# Side-chain replacements in a minibinder against citrate lyase ACP

The binder covered a mixed surface on the citrate lyase acyl carrier protein (ACP) from Bacillota: an exposed aromatic patch, a helix rich in lysine and arginine, and neighbouring loops and strands. All structures and outcomes below were computed, and no affinity was measured.

Target sequence: MIGTAGKENKQDCLVRVEIKKEGGIEVSLKSSVGKLFGNQMKRAAAEAADELEVMHAYIEIIDDGSFDYAIKARTKTAIKRAGRGQN

Starting binder, 75 residues: MKELTKEEFEKRRKKNAKLLYKAYKKAKETGVWSAEQLQNMPPAPTDLEEAKEMLDAFNNSDEMQKAFAKLEEEQ

Computed backbone of the complex, before any changes:
């Protein structure tokens, strides 16, 4: 089950989520500001999963300077799309 | 993907925080986020469901609250 949200644009991120049956939450981040904000961005993605009560997922993020709220919102959207299998 | 210099990042971040602050103040005054304001967010939501998620995350963001406090001091 895979869902996506966002785009590789300035101040945006492309988030891809694969829902898993085990392994916990794994976040892969590639960001133009990863050295400065990488941990904060990974935390926002993990919070998105936690708030939706998703225990196992692979979250892949390609970011070009997003605020933490955008990372969180895009991740929640991608999770919901993955759970639907479509839309 | 090219890494941003600290200067380039800070300039871009401040510009976008100012845009968000303007939209935020307008929405508090009117009680709603208009479609135009949503489309001008950096980044913009792609549909109504995502707009709801973005506004919720935005309203609860410590990063945004801190950025707005700094902009308020500069006013």
């Amino acid at each position: 089950m895979i869902g996506t949200a966002g785009k590789e644009n300035k101040q945006d991120c492309l988030v891809r989520v694969e829902i898993k049956k085990e392994g916990g939450i794994e976040v892969s981040l590639k960001s133009s500001v990863g050295k400065l904000f990488g941990n904060q961005m990974k935390r926002a993605a993990a919070e998105a999963a936690d708030e939706l009560e998703v225990m196992h997922a692979y979250i892949e993020i390609i970011d070009d300077g997003s605020f933490d709220y955008a990372i969180k919102a895009r991740t929640k959207t991608a999770i919901k799309r993955a759970g639907r299998g479509q839309n | 993907m090219k890494e941003l210099t600290k200067e380039e990042f800070e300039k871009r971040r401040k510009k976008n925080a100012k845009l968000l602050y303007k939209a935020y103040k307008k929405a508090k005054e009117t009680g709603v986020w208009s479609a135009e304001q949503l489309q001008n967010m950096p980044p913009a939501p792609t549909d109504l469901e995502e707009a709801k998620e973005m506004l919720d995350a935005f309203n609860n963001s410590d990063e945004m609250q801190k950025a707005f406090a700094k902009l308020e001091e500069e006013q």

Each step made replacements in the best binder so far, called the template. Residues belong to the binder unless assigned to the target.

## 1. R13Q

With R13Q, predicted binding improved relative to the starting template. In helix 1, R13 had packed against target F67 and hydrogen-bonded to the target S66 backbone. Glutamine kept only the packing, while F9 gained contact with target G65 and E53 lost its salt bridge to target K76. Removing a positive charge near target lysines may have helped, although the contacts gave no clear explanation. R13Q was carried forward.

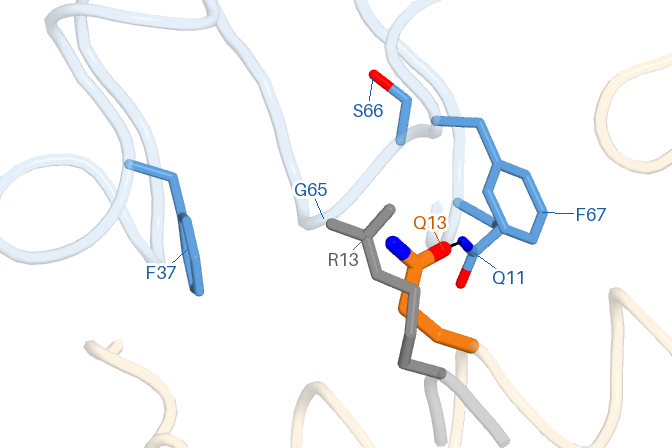
R13Q near target S66 and F67, with the old side chain gray, the new one orange and target residues blue. Here and below, any dashes link polar atoms that lie close in one sampled model; the text goes by what most predictions agree on, which may be fewer bonds.

## 2. P42N

Given P42N, the template was expected to be roughly matched as a binder. The loop proline's backbone hydrogen bond to target Y69 disappeared, and asparagine only grazed target K10, Q11 and Y69. New bonds elsewhere, including a salt bridge from E50 to target R81, may have compensated. The template stayed unchanged.

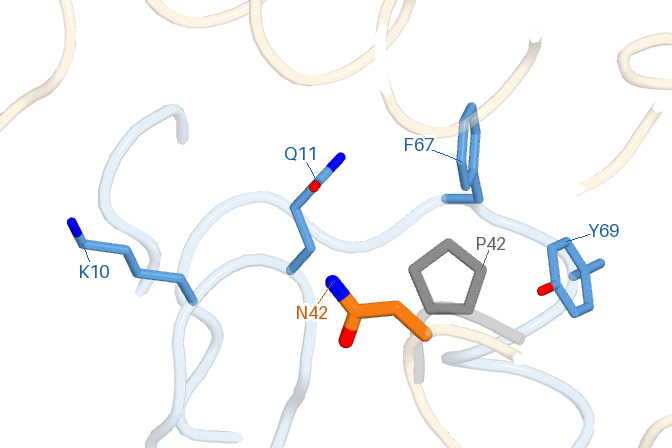
P42N beside target K10, Q11 and Y69.

## 3. T46E+E63Q+A67L

According to the model, T46E+E63Q+A67L probably boosted affinity. Loop residue T46 had scarcely reached the target, whereas glutamate packed against target A5 and R74, hydrogen-bonded to the target G6 backbone and formed a salt bridge with target R81. In helix 4, Q63 kept the glutamate's contacts without placing a negative charge beside target D68. L67 reached target F67, which alanine had not. Each change was chemically plausible, but their contributions could not be separated. All three entered the template.

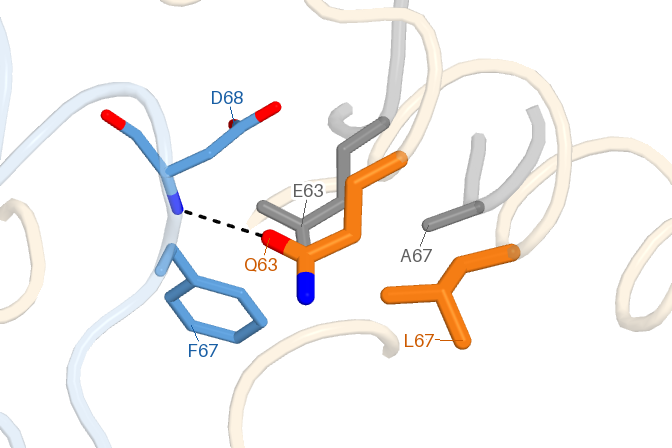
E63Q and A67L beside target F67 and D68.

## 4. K6L+N16D+L20I

For K6L+N16D+L20I, all in helix 1, computed binding deteriorated. L6 packed against target L36, which lysine had only brushed. D16 kept the hydrogen bond to target Q11, and I20 still touched target F67 and Y69. The contacts did not explain the decline, though a new charge beside an aromatic ring or a β-branched residue in a helix could have been costly. The set was discarded.

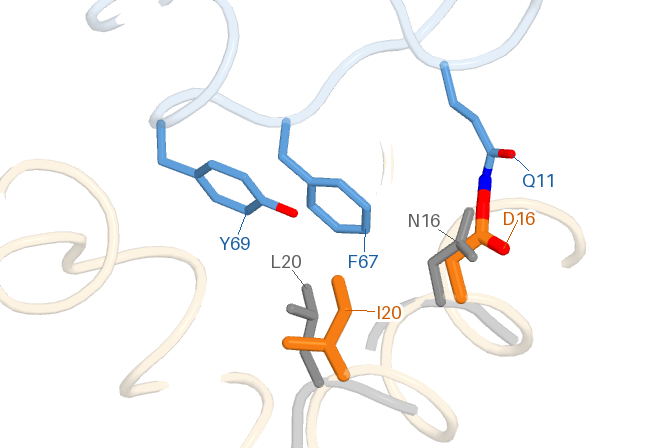
N16D and L20I near target Q11, F67 and Y69.

## 5. P42E

Against P42E, the template was predicted to remain the better binder. Glutamate preserved the backbone hydrogen bond to target Y69 but found no partner for its charge. Since the earlier asparagine had lost that bond at no evident cost, the bond alone could not account for outcomes here. Proline stayed.

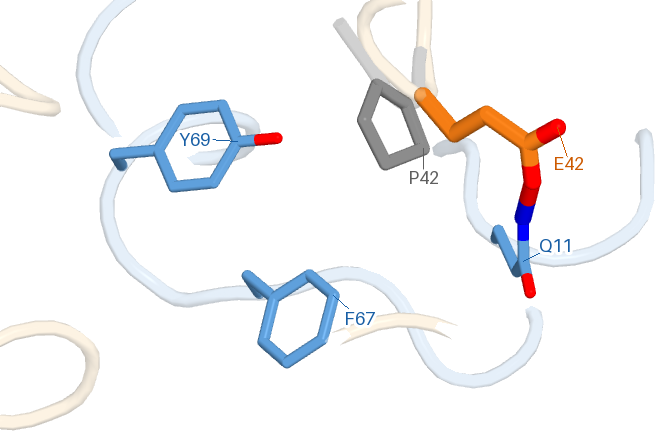
P42E near target Q11, F67 and Y69.

## 6. P42Y

In the model, P42Y probably lowered affinity. Tyrosine kept the backbone bond to target Y69, packed against target Q11 and hydrogen-bonded to the target K10 backbone, so the contacts did not explain the loss. One reading was that this loop position tolerated compact residues, such as proline and asparagine, better than longer ones. Proline was again retained.

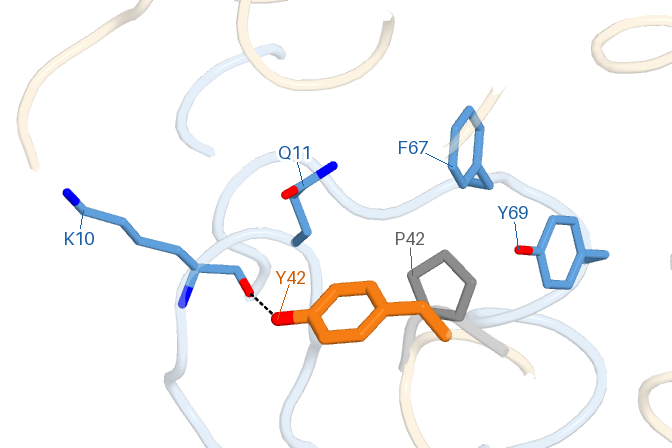
P42Y beside target K10, Q11 and Y69.

## 7. L20F

With L20F, predicted binding weakened. Leucine had rested against both target F67 and Y69, whereas phenylalanine hardly reached the tyrosine. L67 also lost contact with target F67, and R12 lost its salt bridge to target D64. The rigid ring apparently fitted poorly and disturbed the surrounding packing. Leucine remained.

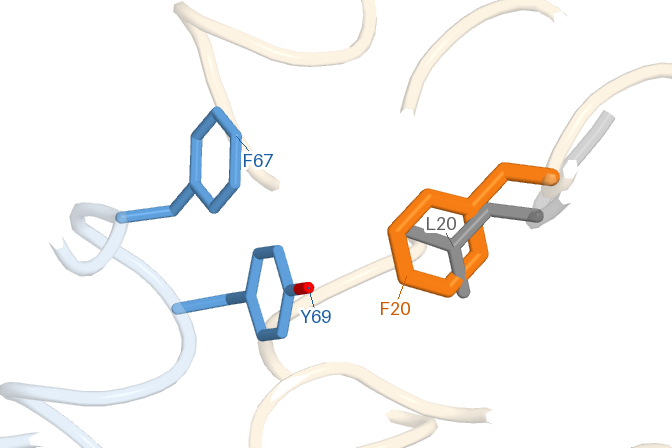
L20F facing target F67 and Y69.

## 8. E46D

Faced with E46D, the template was expected to stay the stronger binder. Aspartate formed salt bridges with target K7 and R74 but gave up the glutamate's bonds to target G6 and R81. The bonds from E49 to target K80 and from E50 to target T77 also vanished. With charge conserved, the result suggested that glutamate's extra reach mattered, and E46 was kept.

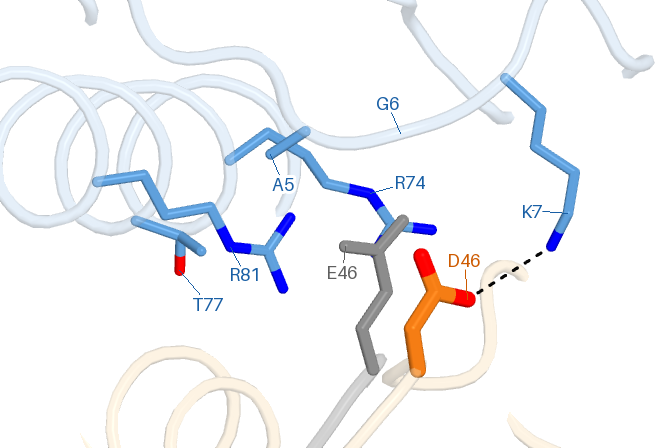
E46D among target G6, K7, R74 and R81.

## 9. E3D

By the model's estimate, E3D probably left affinity about the same. Near the binder's N terminus, glutamate had packed against target K35 and formed a salt bridge with it. The shorter aspartate made only glancing contact with target S31, S32 and K35. This peripheral, probably solvent-exposed ion pair seemed to contribute little. The template was unchanged.

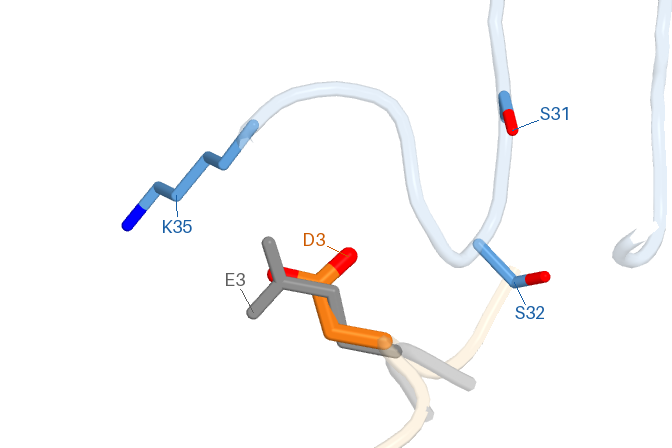
E3D near target S31, S32 and K35.

## 10. E46F+E49D+L67Y

For E46F+E49D+L67Y, modelled binding fell below that of the template. F46 lay against target G6 and K7 but could not reproduce the glutamate's hydrogen bond or salt bridge. In helix 3, D49 kept the salt bridge to target R84 and lost that to target K80. Y67 packed against target F67 as leucine had. Weaker pairing with the basic helix was a plausible cause, though no replacement was isolated. None was kept.

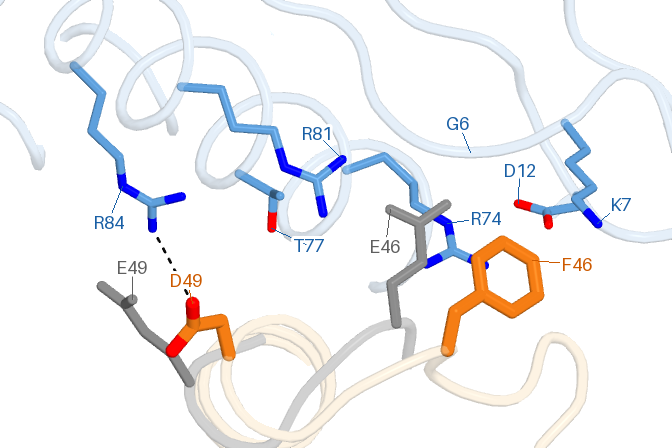
E46F and E49D near target G6, K7, R81 and R84.

## 11. E46Y+E53H+S61F

Set against E46Y+E53H+S61F, the template was predicted to be by far the better binder. Y46 hydrogen-bonded to target D12 but lost the bonds to target G6 and R81. In helix 3, H53 exchanged salt bridges with target K76 and K80 for a hydrogen bond to target T77. Loop residue S61 had hydrogen-bonded to target D68, while phenylalanine made no stable contact. These polar losses together probably outweighed the gains, and the set was dropped.

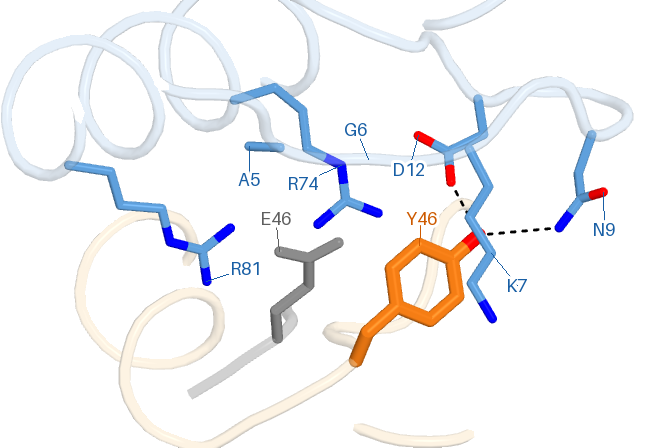
E46Y near target G6, D12, R74 and R81.

## 12. N16S

According to the model, N16S probably raised affinity. Like asparagine, serine hydrogen-bonded to target Q11 and packed against target F67. The difference appeared at P42, which now touched both of those target residues. The smaller side chain may have let the binder's loop settle closer to the surface. N16S joined the template.

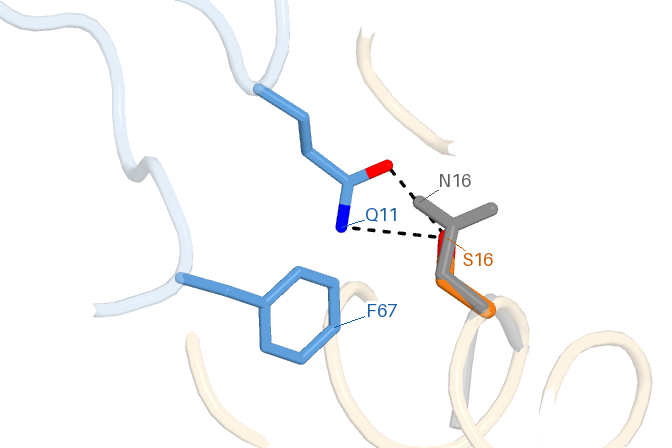
N16S beside target Q11 and F67.

## 13. F9W+M41I+F58I

With F9W+M41I+F58I, computed binding declined. In helix 1, W9 kept the phenylalanine's packing against target V33, F37 and G65, adding contact with target F67 and a hydrogen bond to the target G65 backbone. In helix 3, I58 still touched target Y69. Loop residue I41, however, lost methionine's contact with that ring, and P42 lost its backbone bond to it. Disruption of the loop may have outweighed the tryptophan's gains, but the effects were confounded. The template stood.

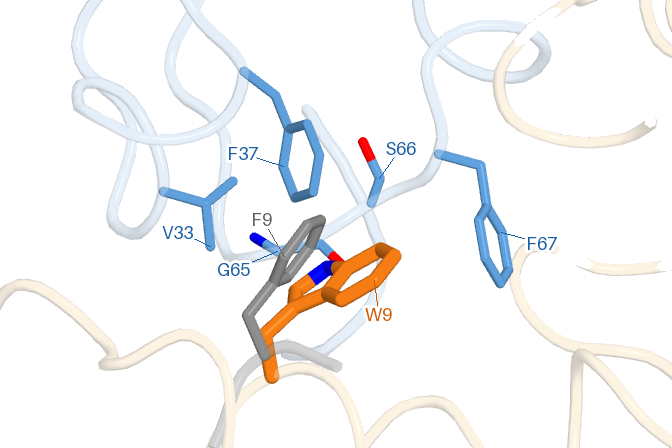
F9W among target V33, F37, G65 and F67.

## 14. F9A

Compared with F9A, the template was expected to bind better. Alanine touched target V33 and L36 but no longer reached target F37 or G65, and L4 lost contact with target V33. Removing the ring probably left this hydrophobic patch underfilled, despite new contacts nearby. F9 was retained.

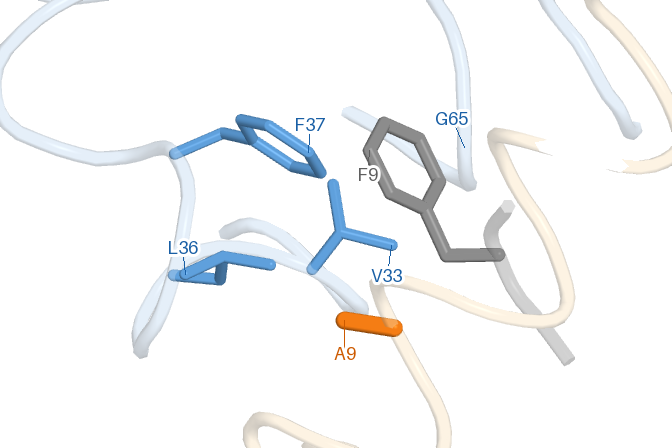
F9A near target V33, L36, F37 and G65.

## 15. K2L+Q13I+A57I

In the model, K2L+Q13I+A57I probably reduced affinity. Position 2 remained marginal, just brushing target S32. I13 added target Q11 to its contact with target F67, and I57 in helix 3 added target A73 to the alanine's contacts with target Y69 and K72. Meanwhile, R12 lost its packing against target Q11, and S16 against target F67. The branched side chains may have displaced their neighbours. The set was not adopted.

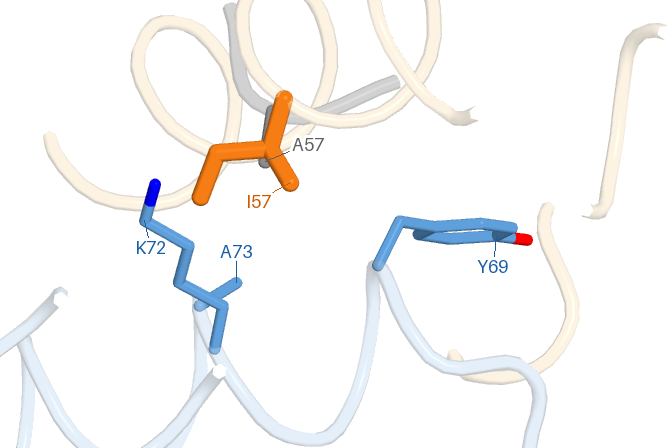
A57I against target Y69, K72 and A73.

## 16. F9Q+R12W+A57V

For F9Q+R12W+A57V, predicted binding deteriorated sharply. Q9 left target F37 and G65 for target K35 and L36. W12 in helix 1 moved onto the vacated patch, giving up the arginine's salt bridge and backbone hydrogen bond with target D64. V57 touched the same residues as alanine. Tryptophan apparently could not make up for losing both the phenylalanine and the ion pair, although individual effects were unresolved. The template was kept.

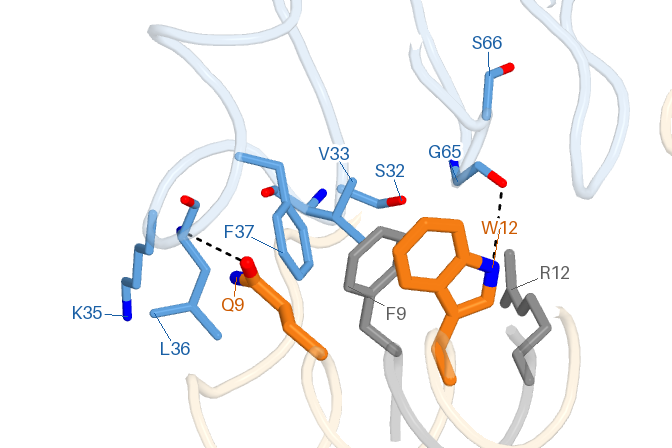
F9Q and R12W near target V33, L36, F37 and G65.

## 17. M41L

Against M41L, the template was predicted to be much the stronger binder. Methionine had packed against target Y69, but leucine made no lasting target contact, and P42 drew away from target Q11 and F67. Isoleucine had also lost the tyrosine contact in step 13. Methionine's long, unbranched side chain therefore seemed to reach the ring and support the loop in a way that branched residues could not. M41 remained.

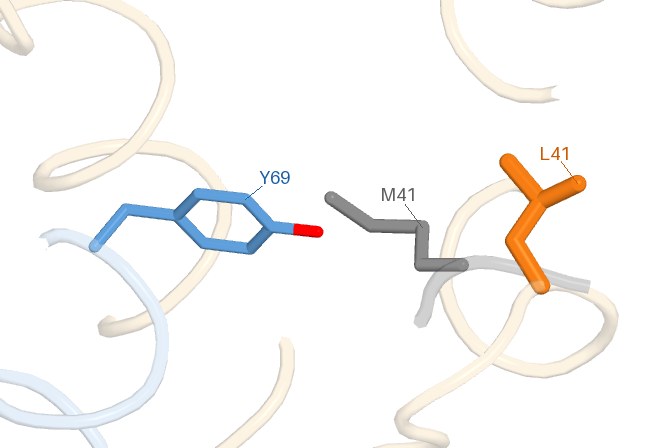
M41L beside target Y69.

## The final binder and what the target favored

The best design, from step 12, carried R13Q+N16S+T46E+E63Q+A67L. It was predicted to bind far better than the start, with a confidently modelled interface.

Final binder: MKELTKEEFEKRQKKSAKLLYKAYKKAKETGVWSAEQLQNMPPAPEDLEEAKEMLDAFNNSDQMQKLFAKLEEEQ

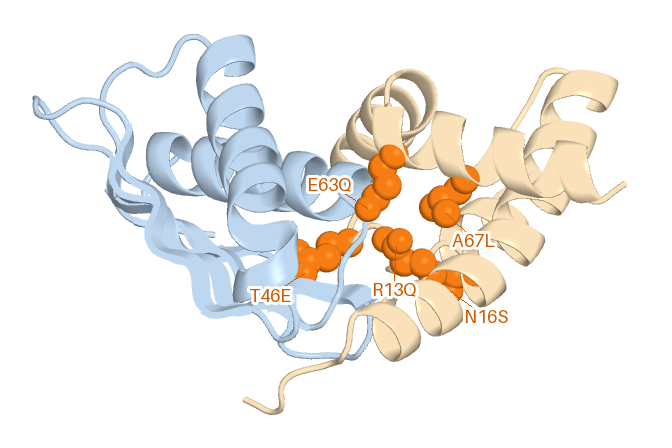
The whole final complex, with the target pale blue, the binder pale orange and side chains differing from the start as orange spheres.

The predictions favored closely fitted hydrophobic cover of target F67 and Y69, especially by methionine at 41 and leucine at 20, alongside M54, F58, M64 and L67. Around this patch they preferred neutral glutamine at 13, small polar serine at 16 and a compact residue such as proline at 42. Target V33 and F37 suited an aromatic side chain at 9, with R12 pairing with target D64 nearby.

Along the target's basic helix, from R74 to R81, the predictions favored acidic partners: glutamate at 46, accompanied by D47, E49, E50 and E53. Beside target D68, the best design placed neutral hydrogen-bonding residues, S61 and Q63, although neither was tested alone.

The predictions argued against leucine at 41, phenylalanine at 20, alanine at 9, longer side chains at 42 and a shortened acid at 46. Aromatics at 46 and β-branched residues at 57 also fared poorly, but only in combinations. Extra contacts alone were an unreliable guide to predicted binding.